Target, a putative anti-sigma regulatory factor (serine/threonine protein kinase) from Herpetosiphon: MVDIVIPARIDLLVEIASTVRRFLQTLPIIEQHPQLIYNIELAVHEICTNIITHAYEFNNAGSIAINVRFYSLTNQLEINIYDWGKPFYADQRRLPDLEHGQEGGYGLFIVEQVLDSLCYRRTATGNHWQLIKQLGATYEHC

Starting minibinder, 65 residues: NKEKEIKKAEKDFEKEKKKARKEYEKKRKKAKSYKEKLAVLIDNWFQVKYLELQLARKLRKIREK

The predicted pose of the binder on its target:
Amino acid sequence: MVDIVIPARIDLLVEIASTVRRFLQTLPIIEQHPQLIYNIELAVHEICTNIITHAYEFNNAGSIAINVRFYSLTNQLEINIYDWGKPFYADQRRLPDLEHGQEGGYGLFIVEQVLDSLCYRRTATGNHWQLIKQLGATYEHC
Amino acid sequence: NKEKEIKKAEKDFEKEKKKARKEYEKKRKKAKSYKEKLAVLIDNWFQVKYLELQLARKLRKIREK
Repeated sequence: MVDIVIPARIDLLVEIASTVRRFLQTLPIIEQHPQLIYNIELAVHEICTNIITHAYEFNNAGSIAINVRFYSLTNQLEINIYDWGKPFYADQRRLPDLEHGQEGGYGLFIVEQVLDSLCYRRTATGNHWQLIKQLGATYEHC
Repeated sequence: NKEKEIKKAEKDFEKEKKKARKEYEKKRKKAKSYKEKLAVLIDNWFQVKYLELQLARKLRKIREK
């Protein structure tokens, strides 16, 4: 389990990505799924980038809190990301135009494709992003 | 000296980003099914994001000198 609280600054995102990667590298099951480290590291980076740019609009006075948990019984990774900025509306998610190309704006769509679940919740004072990924077979049906 | 190193890192990044875009366009035109087109898009997105992360790491090291 890892808990991180940092200022919402672009130059600190590389540290968040590295911390998540180091935690994943401690999990024996990750040896069977090395590309998941890559996908999860960058998924977290994308969510945090959206927080800095949209929730805080580059106001460096804000914070990002991140909690990373692994449940060995179910081989489930859970990542919770919290901010206290402006709300994000779920239907602002852009879908890519696969026929004609698109320059950007579909990062959340991509993140959603590589996770098992991406959920957003607005609380009274802040935002909560929950990322769920199965790293291997579950034991609940074995 | 730092400024020169930063400009070189950014120039190298833009070169790699252009290369990645050319590869993406080639693969996108070959992809026929929705599933194939989606896979090409996801691979390209992660390739570009990795280049951005590597640039950020490089710039951080230059600044800390």

The binder's second helix lies across a largely helical site, running from a target loop around L98, past the nonpolar I110 and L42, to V14 and its acidic neighbours. Every structure and binding effect described here is computed, not measured.

The first round is R28N/A56S. R28 hydrogen-bonds to the backbone of target E99, while A56 has no steady contact. The model says the pair leaves the interface about as strong as before. N28 only grazes target L98, S56 finds no partner, and binder K37 loses its salt bridge to target E99. The start remains the running best.

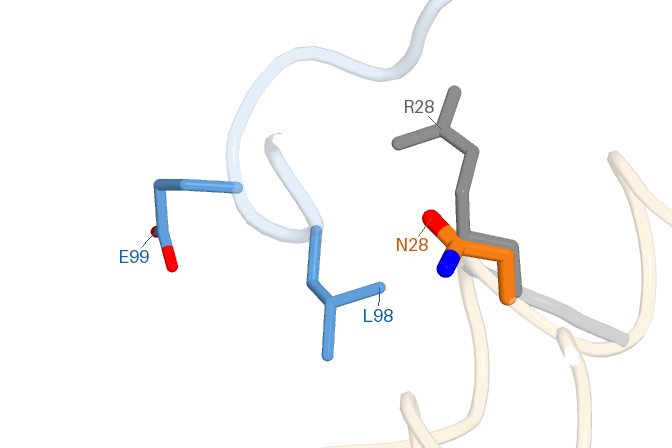
R28N beside target L98 and E99, with the old side chain gray, the new one orange and target residues blue. The close-ups each come from a single predicted structure, whose polar contacts are dashed; the discussion ignores those that don't recur across predictions.

R57K alters an arginine that rests on target V14 and pairs with target E41, close to the positive target R21. Following this substitution, predicted binding is reduced. Lysine keeps the V14 contact but loses the salt bridge, suggesting that arginine's reach matters more than charge alone.

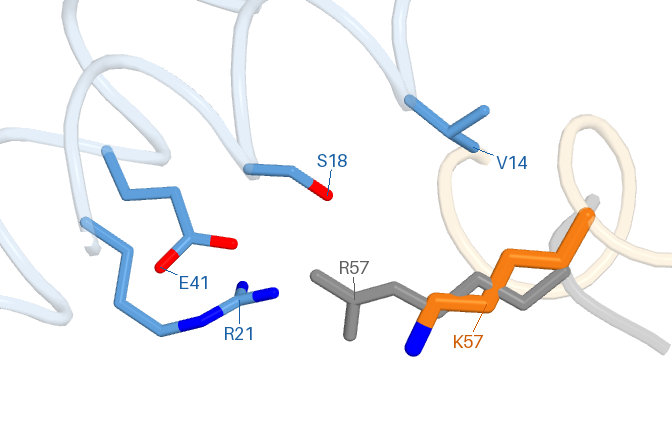
R57K with target V14, R21 and E41.

In R21F/K49T, binder R21 only brushes target E103, and K49 forms a salt bridge with target E46. Here's what the pair does: it keeps predicted affinity about the same. F21 lies against target G101, Q102 and E103, while T49 trades the salt bridge for contact with target L42 and H45. Gains and losses may cancel, and neither substitution is kept.

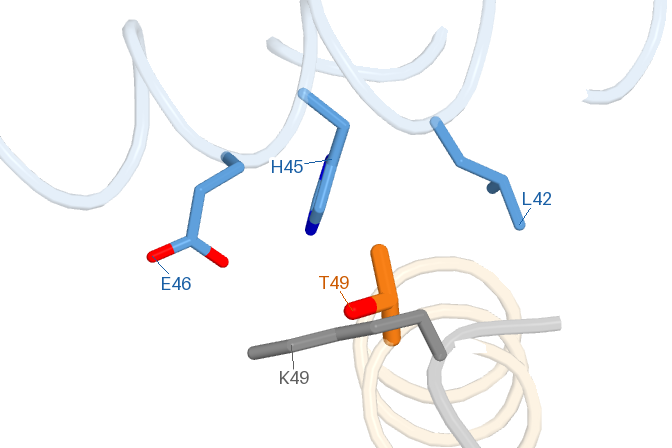
K49T with target L42, H45 and E46.

Y34M/L53N replaces a tyrosine on target L98 and a leucine among target V14, A17, E41 and L42. The computed effect on binding, judged against the running best, is a reduction. The variant cannot be placed reliably. A polar amide may suit that mostly nonpolar patch poorly, but either substitution could be responsible.

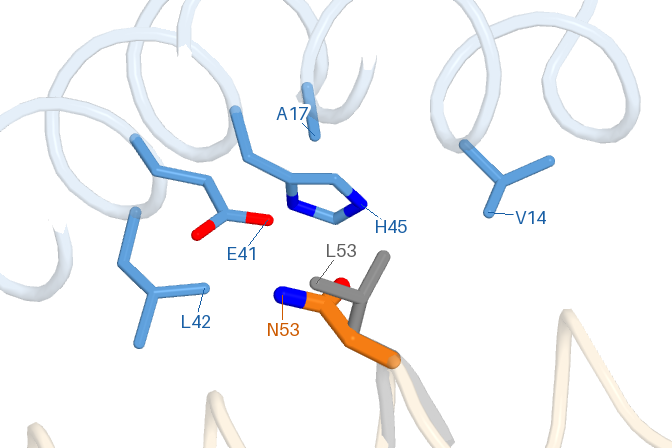
L53N, laid onto the earlier design's pose, with target V14, A17, E41 and L42.

Next is L41Y/R60N. L41 nestles among target P96, L98, Y106 and I110, while R60 pairs with target E15 and hydrogen-bonds to the backbone of target D11. The model says this weakens the interface. The binding geometry becomes uncertain, so neither position can be singled out.

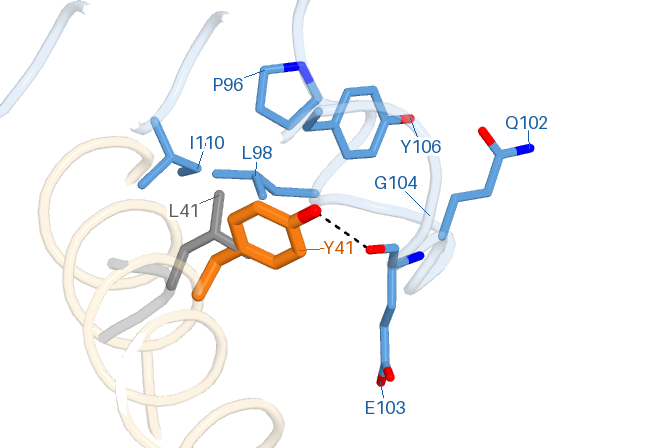
L41Y with target P96, L98, Y106 and I110.

K37Y removes a lysine that lies on target L98 and pairs with target E99. Following the substitution, modelled binding is reduced. No dependable pose emerges, but a rigid, neutral ring probably cannot replace a flexible chain offering both nonpolar contact and charge.

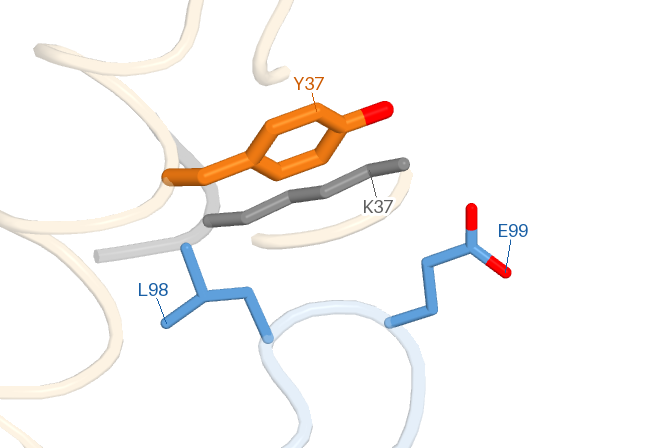
K37Y with target L98 and E99.

L41Y now comes alone, in the pocket of target P96, L98, Y106 and I110. Here's what it does: it lowers predicted affinity. The pose is again uncertain, and tyrosine may be too bulky or polar for this spot. This substitution could by itself explain the L41Y/R60N result.

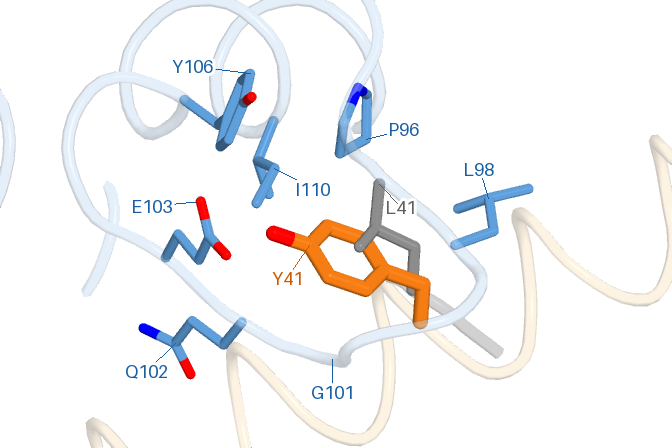
L41Y alone, with target P96, L98, Y106 and I110.

L41A/R60M shrinks that same leucine and removes the arginine paired with target E15. The predicted effect on binding is a large reduction, with no trustworthy pose. An underfilled pocket and a missing salt bridge could both contribute.

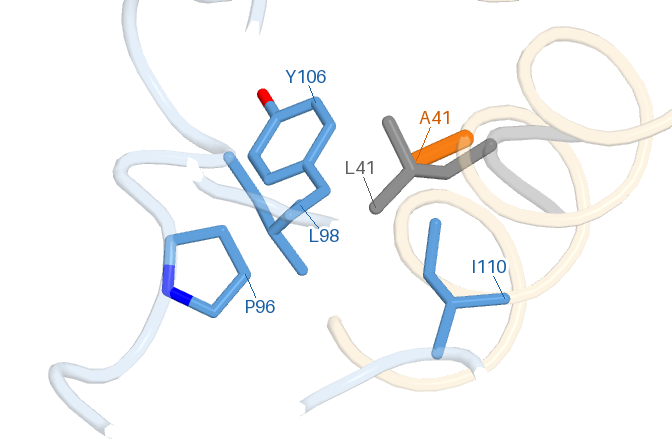
L41A with target P96, L98, Y106 and I110.

R21F/A56S changes the arginine that brushes target E103 and the alanine without a steady partner. The model says the pair strengthens the interface, and it becomes the running best. F21 rests on target Q102 and E103, and S56 hydrogen-bonds to the backbone of target I10, L13 and V14. A small hydroxyl seems well suited to the exposed backbone at this helix end. Each substitution appeared earlier in a neutral pair, so neither can take sole credit.

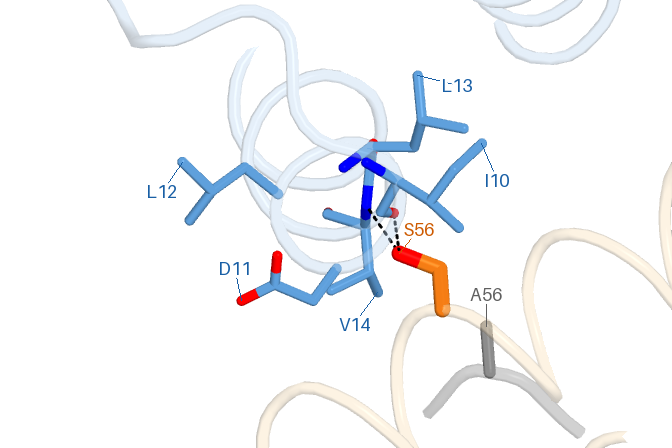
A56S with target I10, L13 and V14.

On this new background, S56A/R63Q removes that hydroxyl and an arginine that pairs with target D11 near target R9. Following these substitutions, predicted binding is sharply reduced. Both new residues make only glancing contact. The lost hydrogen bonds and salt bridge are plausible causes, though their shares are unknown.

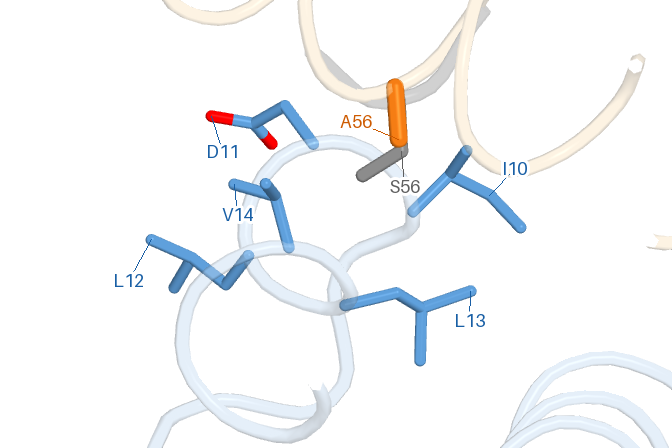
S56A with target I10, D11, L13 and V14.

F21V shortens the side chain lying on target Q102 and E103. Here's what it does: it lowers computed affinity. V21 has no steady contact, and the binder also loses its Y24 contact with target G101 and its N44 hydrogen bond to target Y106. Being nonpolar is apparently not enough without the ring's reach and broad face.

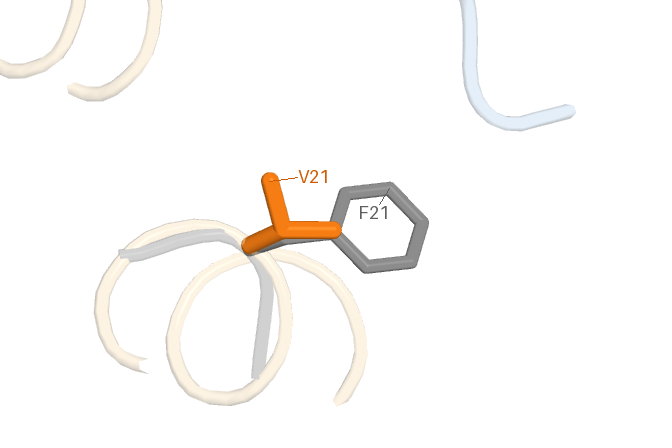
F21V, with the old binder laid onto the new pose and no target residue close enough to draw.

In K49N/R60L, K49 touches target L42 and H45 and pairs with target E46, while R60 now touches target L12 and pairs with target D11 near target R9. The predicted effect, judged against the running best, is neutral. N49 keeps its packing and hydrogen-bonds to target H45, and L60 leans on target E15. New contacts may offset the two lost salt bridges. The pair is not carried forward.

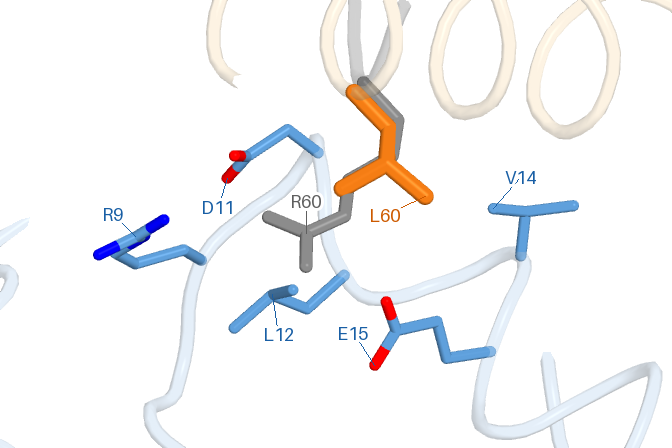
R60L with target R9, D11, L12 and E15.

R60N alone replaces the arginine on target D11 and L12. The model says it weakens the interface. N60 hydrogen-bonds to the backbone of target D11 and touches target V14, but the salt bridge is gone. Since leucine was tolerated alongside K49N, asparagine's small nonpolar surface or poor helix-forming tendency may matter as well as charge.

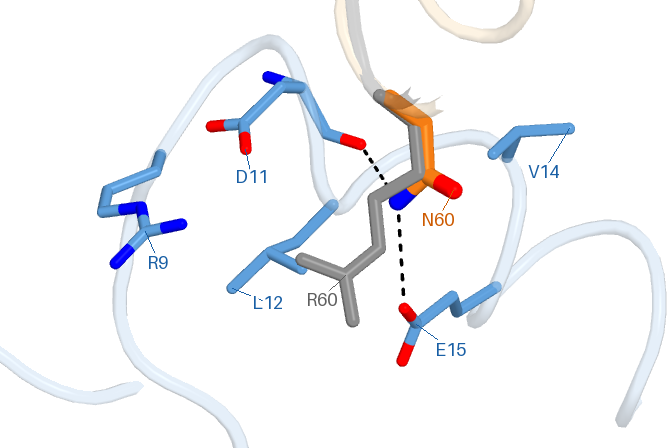
R60N with target D11, L12 and V14.

L41F/F46L swaps residue types between L41, on target P96, L98 and Y106, and F46, on target Y38, N39 and L42. Following the swap, modelled binding is greatly reduced. F41 adds target I110, but L46 leaves target Y38 and N39 for I110 and V114, and binder F21 loses its hold on the loop. The altered shapes may shift the whole binder, though neither substitution is tested alone.

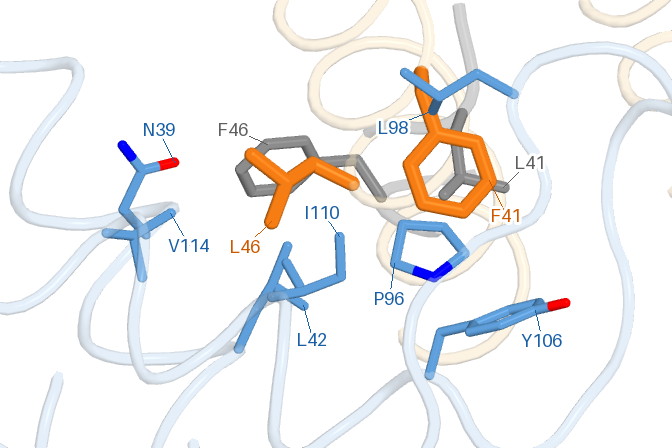
L41F/F46L with target N39, L42, P96, L98, Y106, I110 and V114.

L53M changes a leucine that now sits against target A17 and H45. Here's what it does: it lowers predicted affinity. Methionine touches the same residues, so the contacts do not explain the loss. Leucine's branched, less flexible shape may simply fit better.

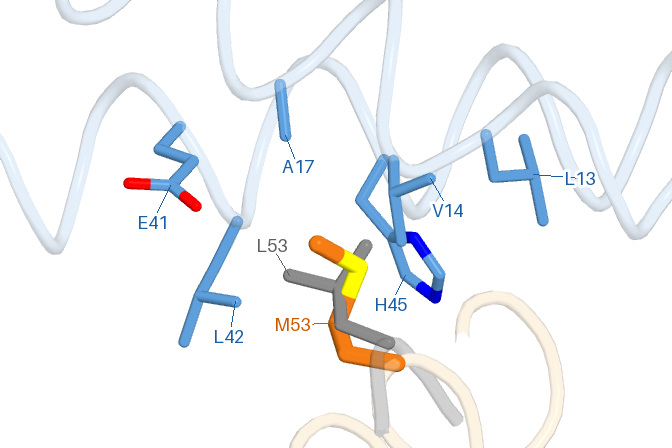
L53M with target V14, A17, L42 and H45.

E52Y replaces a glutamate hydrogen-bonded to target H45. The computed effect on binding is a large reduction. The model cannot settle on a pose, but losing the carboxylate and inserting a bulky ring could both disturb this spot.

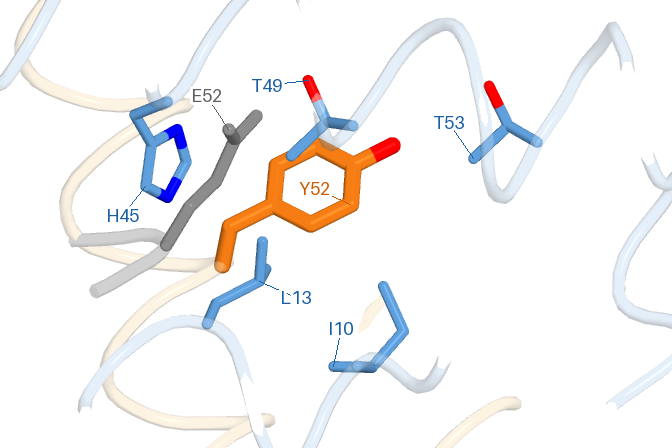
E52Y with target I10, L13, H45 and T49.

W45N replaces a tryptophan that touches target L42, E46, Y106 and I110 and hydrogen-bonds to E46. The model says this strengthens the interface, making it the running best. N45 keeps the hydrogen bond and the contacts with target L42 and I110. Elsewhere, binder L38 reaches target Q113, binder L41 reaches target F109, and binder K49 switches its salt bridge from target E46 to E41. The smaller side chain may let the helix seat better, despite lost contacts with target Y106 and G101.

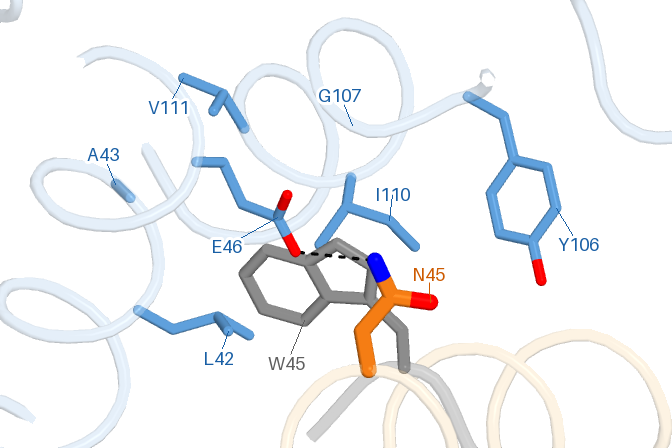
W45N with target L42, E46, Y106 and I110.

The best design overall carries R21F/W45N/A56S, has a confidently modelled interface, and is predicted to bind far better than the start: NKEKEIKKAEKDFEKEKKKAFKEYEKKRKKAKSYKEKLAVLIDNNFQVKYLELQLSRKLRKIREK

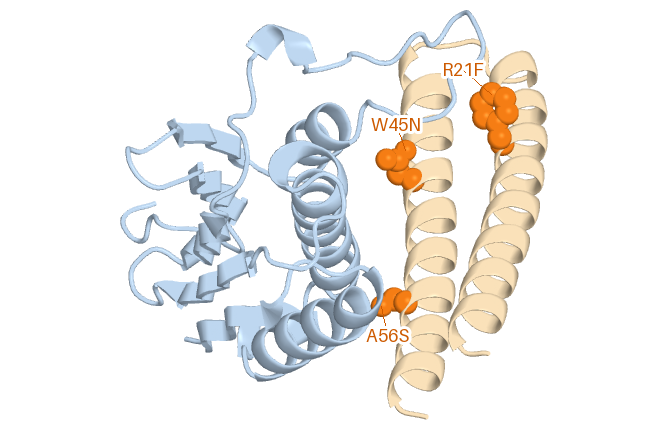
The final complex, target pale blue and binder pale orange, with side chains that differ from the start as orange spheres.

Against this target, the predictions favor a nonpolar centre with well-fitted side chains. Binder L41 fills the pocket around target P96, L98, Y106 and I110, and binder L53 covers target V14, A17 and H45. Every variant that altered either leucine fared worse. Binder F46 covers target Y38, N39 and L42, though its role was never isolated. At binder position 45, a small amide bonded to target E46 is preferred to tryptophan.

Around that centre, the predictions favor a broad ring at binder position 21 against the target's Q102 and E103, and lysine at 37 beside target E99. They also favor glutamate at 52 for target H45 and, on evidence from paired substitutions, serine at 56 for the backbone around target I10 to V14. Arginine is preferred to lysine at 57 and to asparagine at 60, while position 49 appears more tolerant. The things to avoid are tyrosine at 37, 41 or 52, a short side chain at 21, and the assumption that a larger residue always makes a better contact.